The target was a DUF937 domain-containing protein from Streptomycetaceae, and the sequence used may represent a single domain of it.

Target sequence: MAGTDLGSLLGGLLGGGQAAARGNLLSALLDALGGGSGGNALPGLLQQLQEGGLGKAVESWVGTGANEPVSGPDVAQALPYQVLERVAQQTGTSPEHAADDLAQALPQAIDKLTPGGSVPEGSLEDLLRERG

The binding site was largely helical and extended from target S71 to D100. It combined the nonpolar surfaces of P73, A76, Y81, L84 and P95 with the acidic side chains of E85, E96 and D100. An 89-residue minibinder faced this site through its third and fourth helices.

Starting binder: SILDYIASFLKSEKLRAAEKDPDYKDLAASAKKLGESIDSLISLMASGLKKLKSASGEEAEEIRNRISVRYFIFRNIIKELLEIIAILQ

This is the structural model for those sequences.
């Protein structure tokens, strides 16, 4: 685990054929929100999404049961432009495509990052190593 | 209108002065970049609306999604730009 970046850990958590791309996308999002190395930006991300009108979706992802989907427009509405722009820059895409890609990745990612139905505390990297 | 207000500010002496002020030059550069993004987004949304008139099925859904994403990005850029203008006035 030491020497593995957050994107690789997130990709491993998500799995599947797009694991590396989604891990990098989510790492870029968390970095843009100021929770990079050593931090945990998950509470801040959830707050941004809730304040942006996605509170019910967030509740479904954190809670037990089925995850409610969201759309690219939903994500674009909920996140500050500077966050989307930084994600786009770090992943080599546009803010428009970053919003679409995040909409596909966020429900499962947040669900897997909150397996007990609660938002974890502490370093996200350490938590991913513990769960992995 | 809000767009006329923003356009007027982007051509103003206040913005030009801020570009030369070490304390504000980065914020002024951000305002100029955001202004350029507004024009690009308006053009892209207008083009999408034109294409939508003759599109159907999956193509129409894709075009609608792109217009919607661009619209919300546009709204957020307007909000951020107004915040910068408030600081620089």
């Amino acid at each position: 685990m030491a020497g593995t970046d957050l994107g690789s850990l997130l990709g491993g958590l998500l799995g599947g054929g797009q694991a590396a791309a989604r891990g990098n996308l989510l790492s870029a999002l968390l970095d843009a929100l100021g929770g990079g190395s050593g931090g945990n930006a998950l509470p801040g991300l959830l707050q941004q999404l809730q304040e942006g009108g996605l509170g019910k979706a967030v509740e479904s992802w954190v809670g037990t049961g089925a995850n409610e989907p969201v759309s690219g427009p939903d994500v674009a509405q909920a996140l500050p432009y500077q966050v989307l722009e930084r994600v786009a820059q770090q992943t080599g895409t546009s803010p428009e495509h970053a919003a679409d890609d995040l909409a596909q990745a966020l429900p499962q990612a947040i669900d897997k990052l909150t397996p007990g139905g609660s938002v974890p505390e502490g370093s996200l990297e350490d938590l991913l190593r513990e769960r992995g | 209108s809000i767009l006329d207000y923003i356009a007027s500010f982007l051509k103003s002496e206040k913005l030009r002065a801020a570009e030369k002020d070490p304390d504000y030059k980065d914020l002024a550069a951000s305002a100029k970049k955001l202004g350029e993004s507004i024009d690009s987004l308006i053009s892209l949304m207008a083009s999408g609306l034109k294409k939508l008139k003759s599109a159907s099925g999956e193509e129409a859904e894709e075009i609608r999604n792109r217009i919607s994403v661009r619209y919300f990005i546009f709204r957020n850029i307007i909000k951020e730009l107004l915040e910068i203008i408030a600081i620089l006035q």

All structures and outcomes described here were computed from predicted models of the interface, not measured. In each round, a variant was compared with the template, the best design up to that point.

## Round 1: E80→T

As a result of E80→T in binder helix 4, predicted affinity was lost. The glutamate had only grazed target Y81 and Q82, yet the threonine variant could not be placed reliably on the target. Such light contacts did not explain the loss, although a β-branched residue may have suited the helix less well.

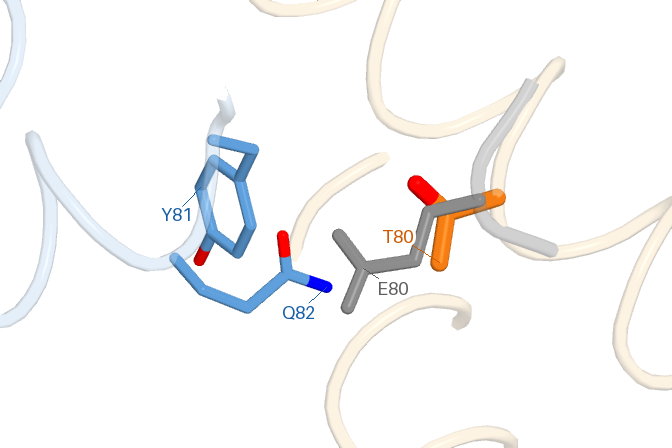
Binder E80→T beside target Y81 and Q82, with the old side chain in gray, the new one in orange and target residues in blue. Each close-up shows one of several predicted models, with close polar atoms joined by dashes; only those that persist from model to model count as bonds in the text.

## Round 2: E80→N

Introducing E80→N into the binder greatly decreased its predicted affinity. Again, no dependable binding arrangement emerged. Both replacements were shorter than glutamate and uncharged, so reach, charge or helix stability may have mattered. The template kept E80.

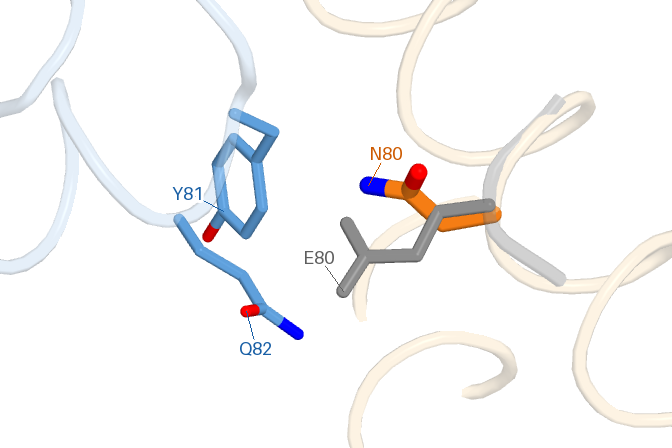
Binder E80→N, superimposed on the template's pose, beside target Y81 and Q82.

## Round 3: F72→Y and I77→A

Of the two, the template and the variant with F72→Y and I77→A, the better predicted binder was the variant. Both helix 4 positions kept their partners: residue 72 lay against target P73, A76 and Q77, and residue 77 against target Y81. Binder N76 and E80 gained hydrogen bonds to the target backbone at Q77 and Q82, respectively, while binder N65 lost its bond to target D100. The smaller alanine may have let the helix settle closer, but this round did not separate the substitutions. Both were carried forward.

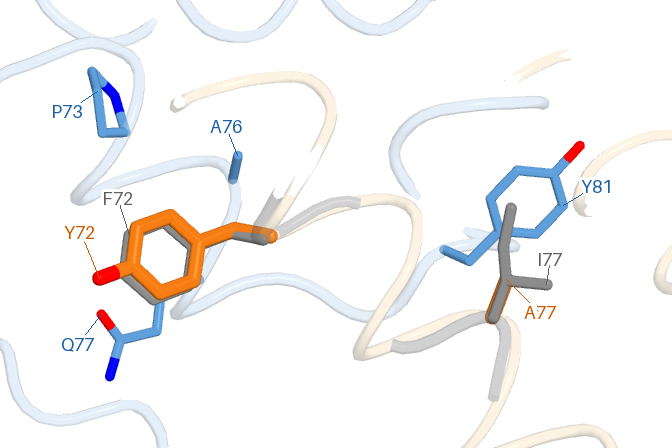
Binder F72→Y and I77→A with target P73, A76, Q77 and Y81.

## Round 4: I73→V

The I73→V variant was set against the new template, and its modelled binding was inferior. In helix 4, the isoleucine had touched target Y81, L84, P95 and E96. Valine, one carbon smaller, no longer reached L84 and probably filled this mostly nonpolar patch less completely. The template was retained.

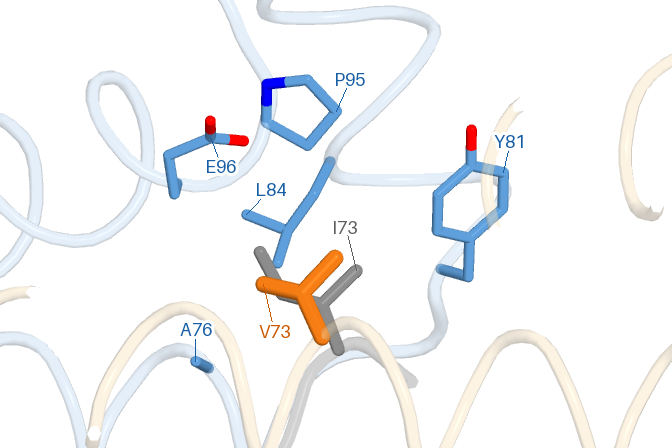
Binder I73→V with target A76, Y81, L84, P95 and E96.

## Round 5: V69→T and A77→I

With V69→T and A77→I in helix 4, predicted binding deteriorated sharply. Binder V69 had covered target G72, P73 and E96, whereas the more polar threonine met only E96. The restored isoleucine still touched target Y81, but binder S37 lost contact with that residue, and binder E80 lost its hydrogen bond to the target Q82 backbone. Polarity at 69, bulk at 77 or both could have been responsible. Neither substitution was kept.

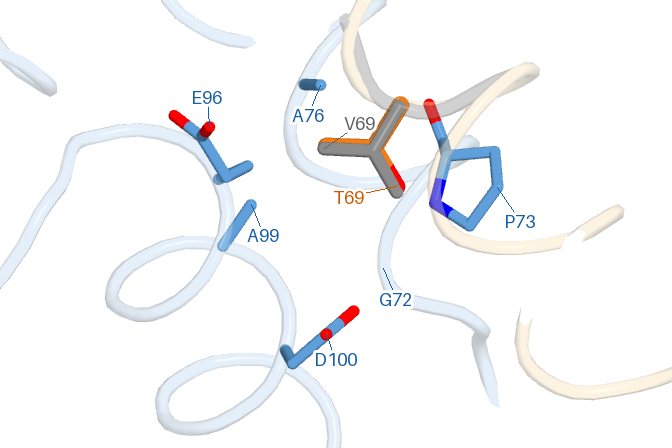
Binder V69→T with target G72, P73, A76, E96, A99 and D100.

## Round 6: L34→K

As a result of L34→K, much of the predicted affinity was lost. The leucine had rested on target Y81 from helix 3, and the lysine variant yielded no trustworthy complex. A charged group was presumably a poor substitute for a nonpolar surface beside this ring, and L34 stayed.

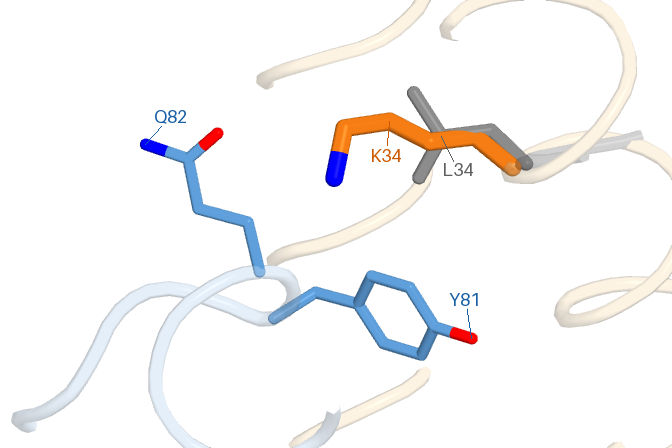
Binder L34→K, superimposed on the template's pose, beside target Y81 and Q82.

## Round 7: N65→Y

Introducing N65→Y into helix 4 increased the binder's computed affinity. In the template, the asparagine had touched only target P73. Tyrosine kept that contact, lay against target D100, and formed hydrogen bonds to D100 and the target G72 backbone. Its ring apparently supplied packing surface while carrying a hydroxyl within reach of polar partners. This variant became the template.

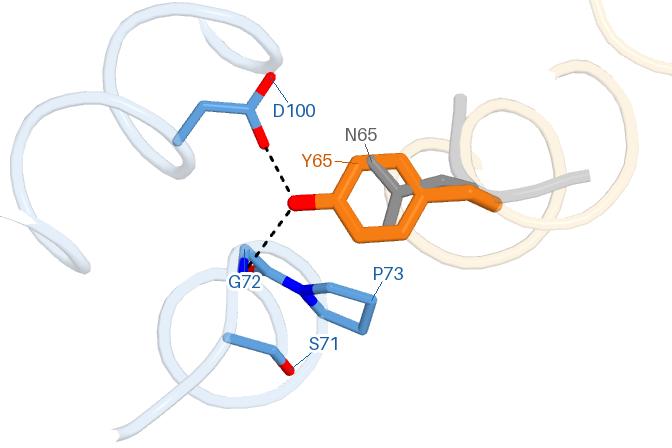
Binder N65→Y with target S71, G72, P73 and D100.

## Round 8: R66→N and N76→W

Between the template and the variant with R66→N and N76→W, the better predicted binder was by far the template, which was kept. In helix 4, R66 had contacted target E96 and formed a salt bridge with target D100, while N76 had hydrogen-bonded to the target backbone at A76, Q77 and L79. The variant's placement was uncertain. Removing the charge or crowding a tryptophan against that backbone could each have been costly.

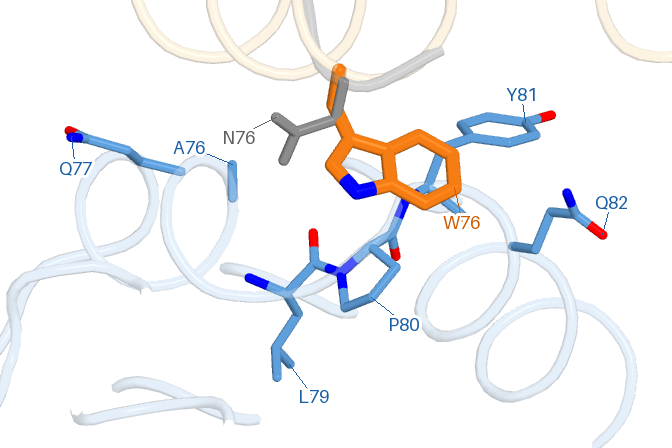
Binder N76→W, superimposed on the template's pose, with target A76, Q77, L79, P80, Y81 and Q82.

## Round 9: R66→H

When R66→H was set against the template, its predicted binding proved inferior. Histidine formed a hydrogen bond to target E96 but lacked the salt bridge to target D100. Being shorter and mostly neutral, it probably complemented this acidic pair less well than arginine, which was retained.

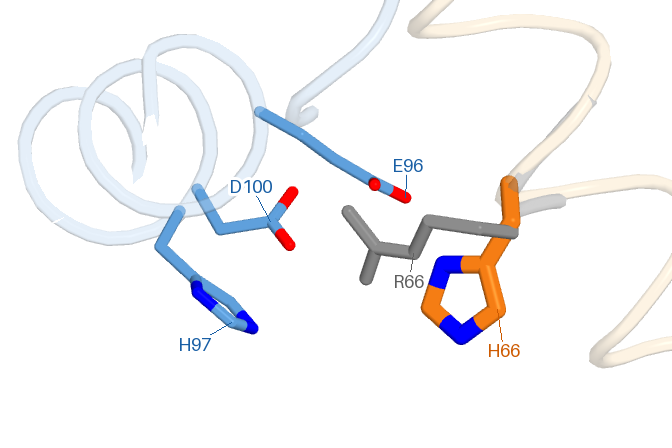
Binder R66→H with target E96, H97 and D100.

## Round 10: Y72→F

With Y72→F, modelled binding held steady. Either ring lay against target P73, A76 and Q77, so the hydroxyl appeared dispensable. This pointed to I77→A as the likelier source of the gain in round 3. The template kept Y72.

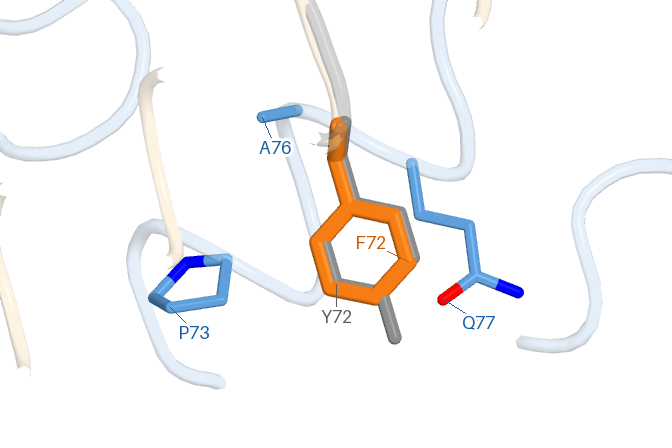
Binder Y72→F with target P73, A76 and Q77.

## Round 11: I73→L

As a result of I73→L, predicted affinity was gained. Leucine kept the contacts with target A76, Y81, P95 and E96 but gave up target L84, while binder L34 newly reached target Q82. Since valine had also lost L84 and fared worse, that contact alone could not explain the ranking. Leucine may have fitted better by preserving the nonpolar volume in a different shape, one that also favors helices. It was carried forward.

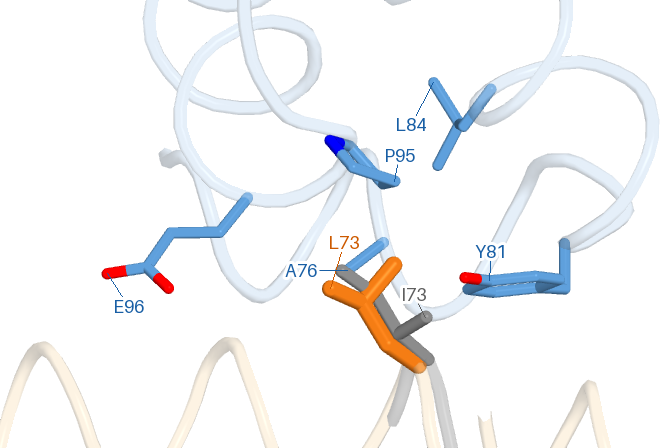
Binder I73→L with target A76, Y81, L84, P95 and E96.

## Round 12: K33→R and R70→K

Introducing K33→R and R70→K left the expected affinity essentially unchanged. Residue 33 in helix 3 kept its salt bridge to target E85, though not its packing there, and residue 70 in helix 4 kept both kinds of contact with target E96. Positive charge seemed to matter more than which side chain supplied it. Neither substitution was adopted.

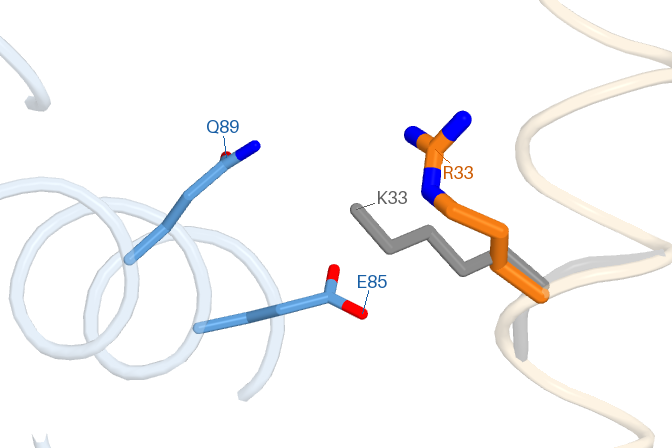
Binder K33→R with target E85 and Q89.

## Round 13: A77→Y

Of the template and the A77→Y variant, the template was predicted to bind far better. Alanine had sat directly against target Y81, and with tyrosine no reliable complex was obtained. A large ring probably had no room there, in keeping with the poorer results of designs carrying isoleucine at this position. A77 remained.

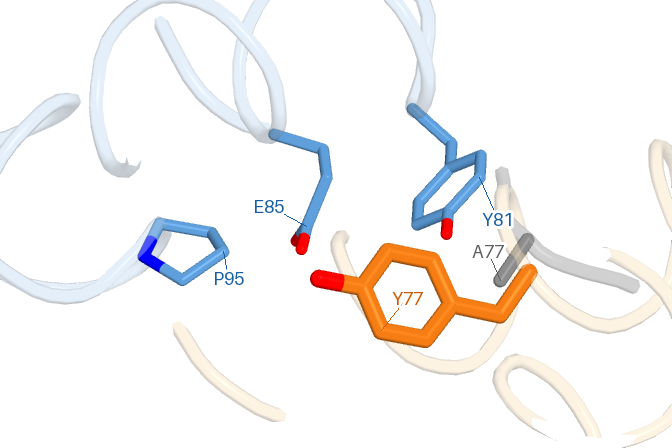
Binder A77→Y with target Y81, E85 and P95.

## Round 14: Y72→F

Y72→F was set against the template again, now with binder L73 alongside, and computed binding was indistinguishable. The ring still covered target P73, A76 and Q77, supporting the view that aromatic packing was its main contribution. Y72 stayed.

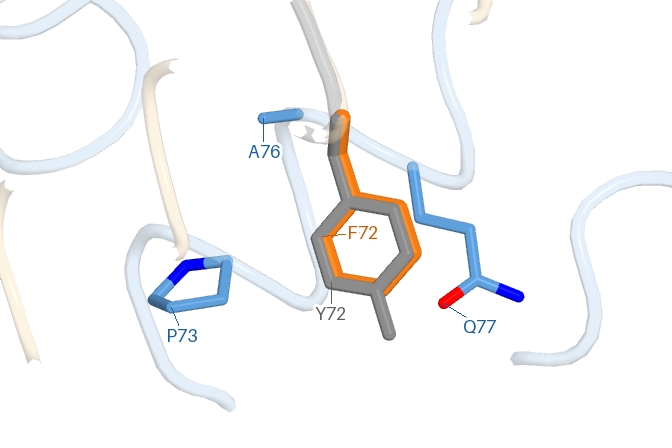
Binder Y72→F beside target P73, A76 and Q77.

## Round 15: S30→Q

With S30→Q in helix 3, predicted binding stayed level. Serine and glutamine both merely brushed target Q82, suggesting that extra length offered little at this edge of the interface. The template kept S30.

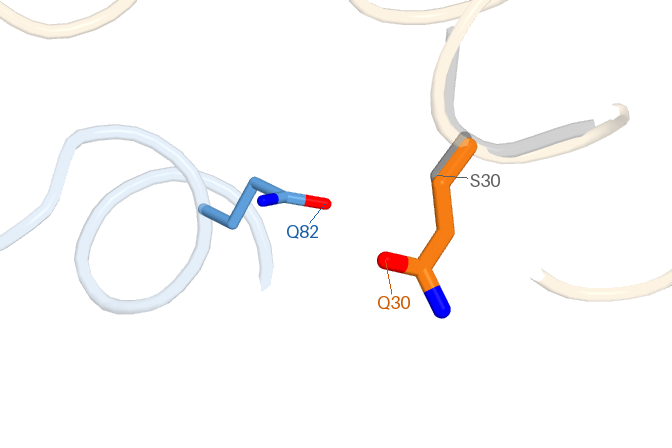
Binder S30→Q with target Q82.

## Round 16: S56→G

As a result of S56→G, predicted affinity was neither gained nor lost. This binder loop position made no persistent target contact with either residue, which probably explained its tolerance. The substitution was not retained.

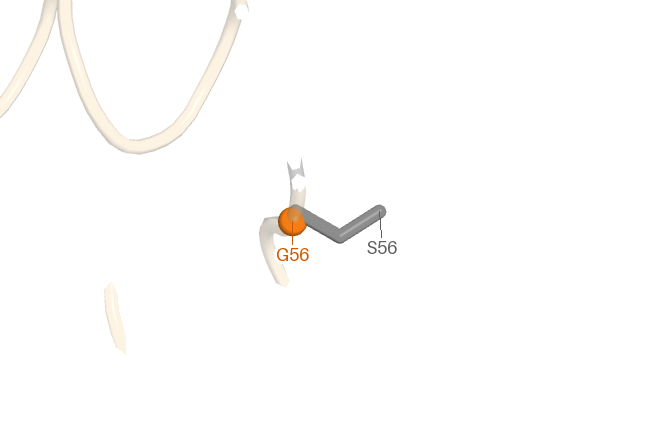
Binder S56→G, with no target residue near enough to be drawn.

## Round 17: V69→E

Introducing V69→E greatly decreased the binder's modelled affinity. Valine had nestled against target G72, P73 and E96, whereas the glutamate variant could not be positioned with confidence. A carboxylate there would probably have been partly buried and repelled by target E96 and D100. V69 was kept.

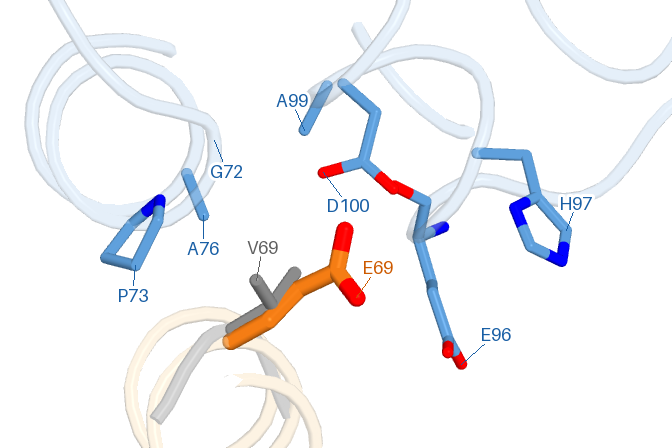
Binder V69→E, superimposed on the template's pose, with target G72, P73, A76, E96, H97, A99 and D100.

## The final design

The best design was the template established in round 11, carrying N65→Y, F72→Y, I73→L and I77→A. Its interface was modelled with confidence, and it was predicted to bind far better than the starting binder.

Final binder: SILDYIASFLKSEKLRAAEKDPDYKDLAASAKKLGESIDSLISLMASGLKKLKSASGEEAEEIRYRISVRYYLFRNAIKELLEIIAILQ

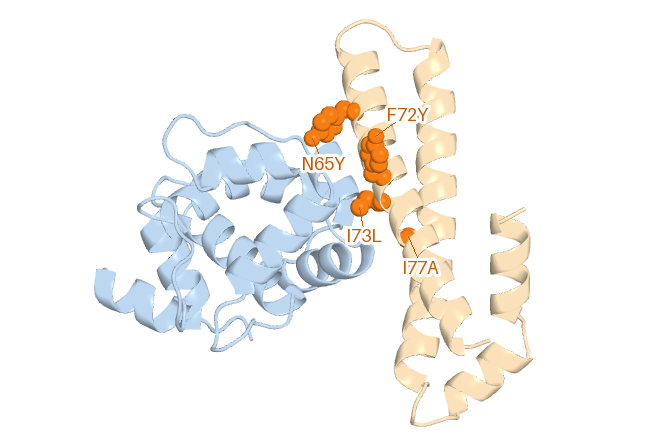
The whole final complex, with the target in pale blue, the binder in pale orange and side chains that differ from the start as orange spheres.

The predictions favored an interface carried mainly by binder helix 4, with closely fitted nonpolar side chains: valine at 69, either tyrosine or phenylalanine at 72, leucine at 73 and a small alanine at 77. From helix 3, binder L34 and S37 helped to enclose target Y81.

Around this core, the favored design used binder Y65 to reach target G72 and D100, and binder N76 and E80 to hydrogen-bond to the target backbone. Basic residues at binder positions 33, 66 and 70 complemented target E85, E96 and D100, while the changes tried at binder positions 30 and 56 mattered little. The predictions argued against lysine at binder position 34, glutamate at 69, histidine at 66, a smaller residue at 73, bulk at 77 and short neutral residues at 80. Threonine at 69, asparagine at 66 and tryptophan at 76 were also suspect, although each was tested only alongside another substitution.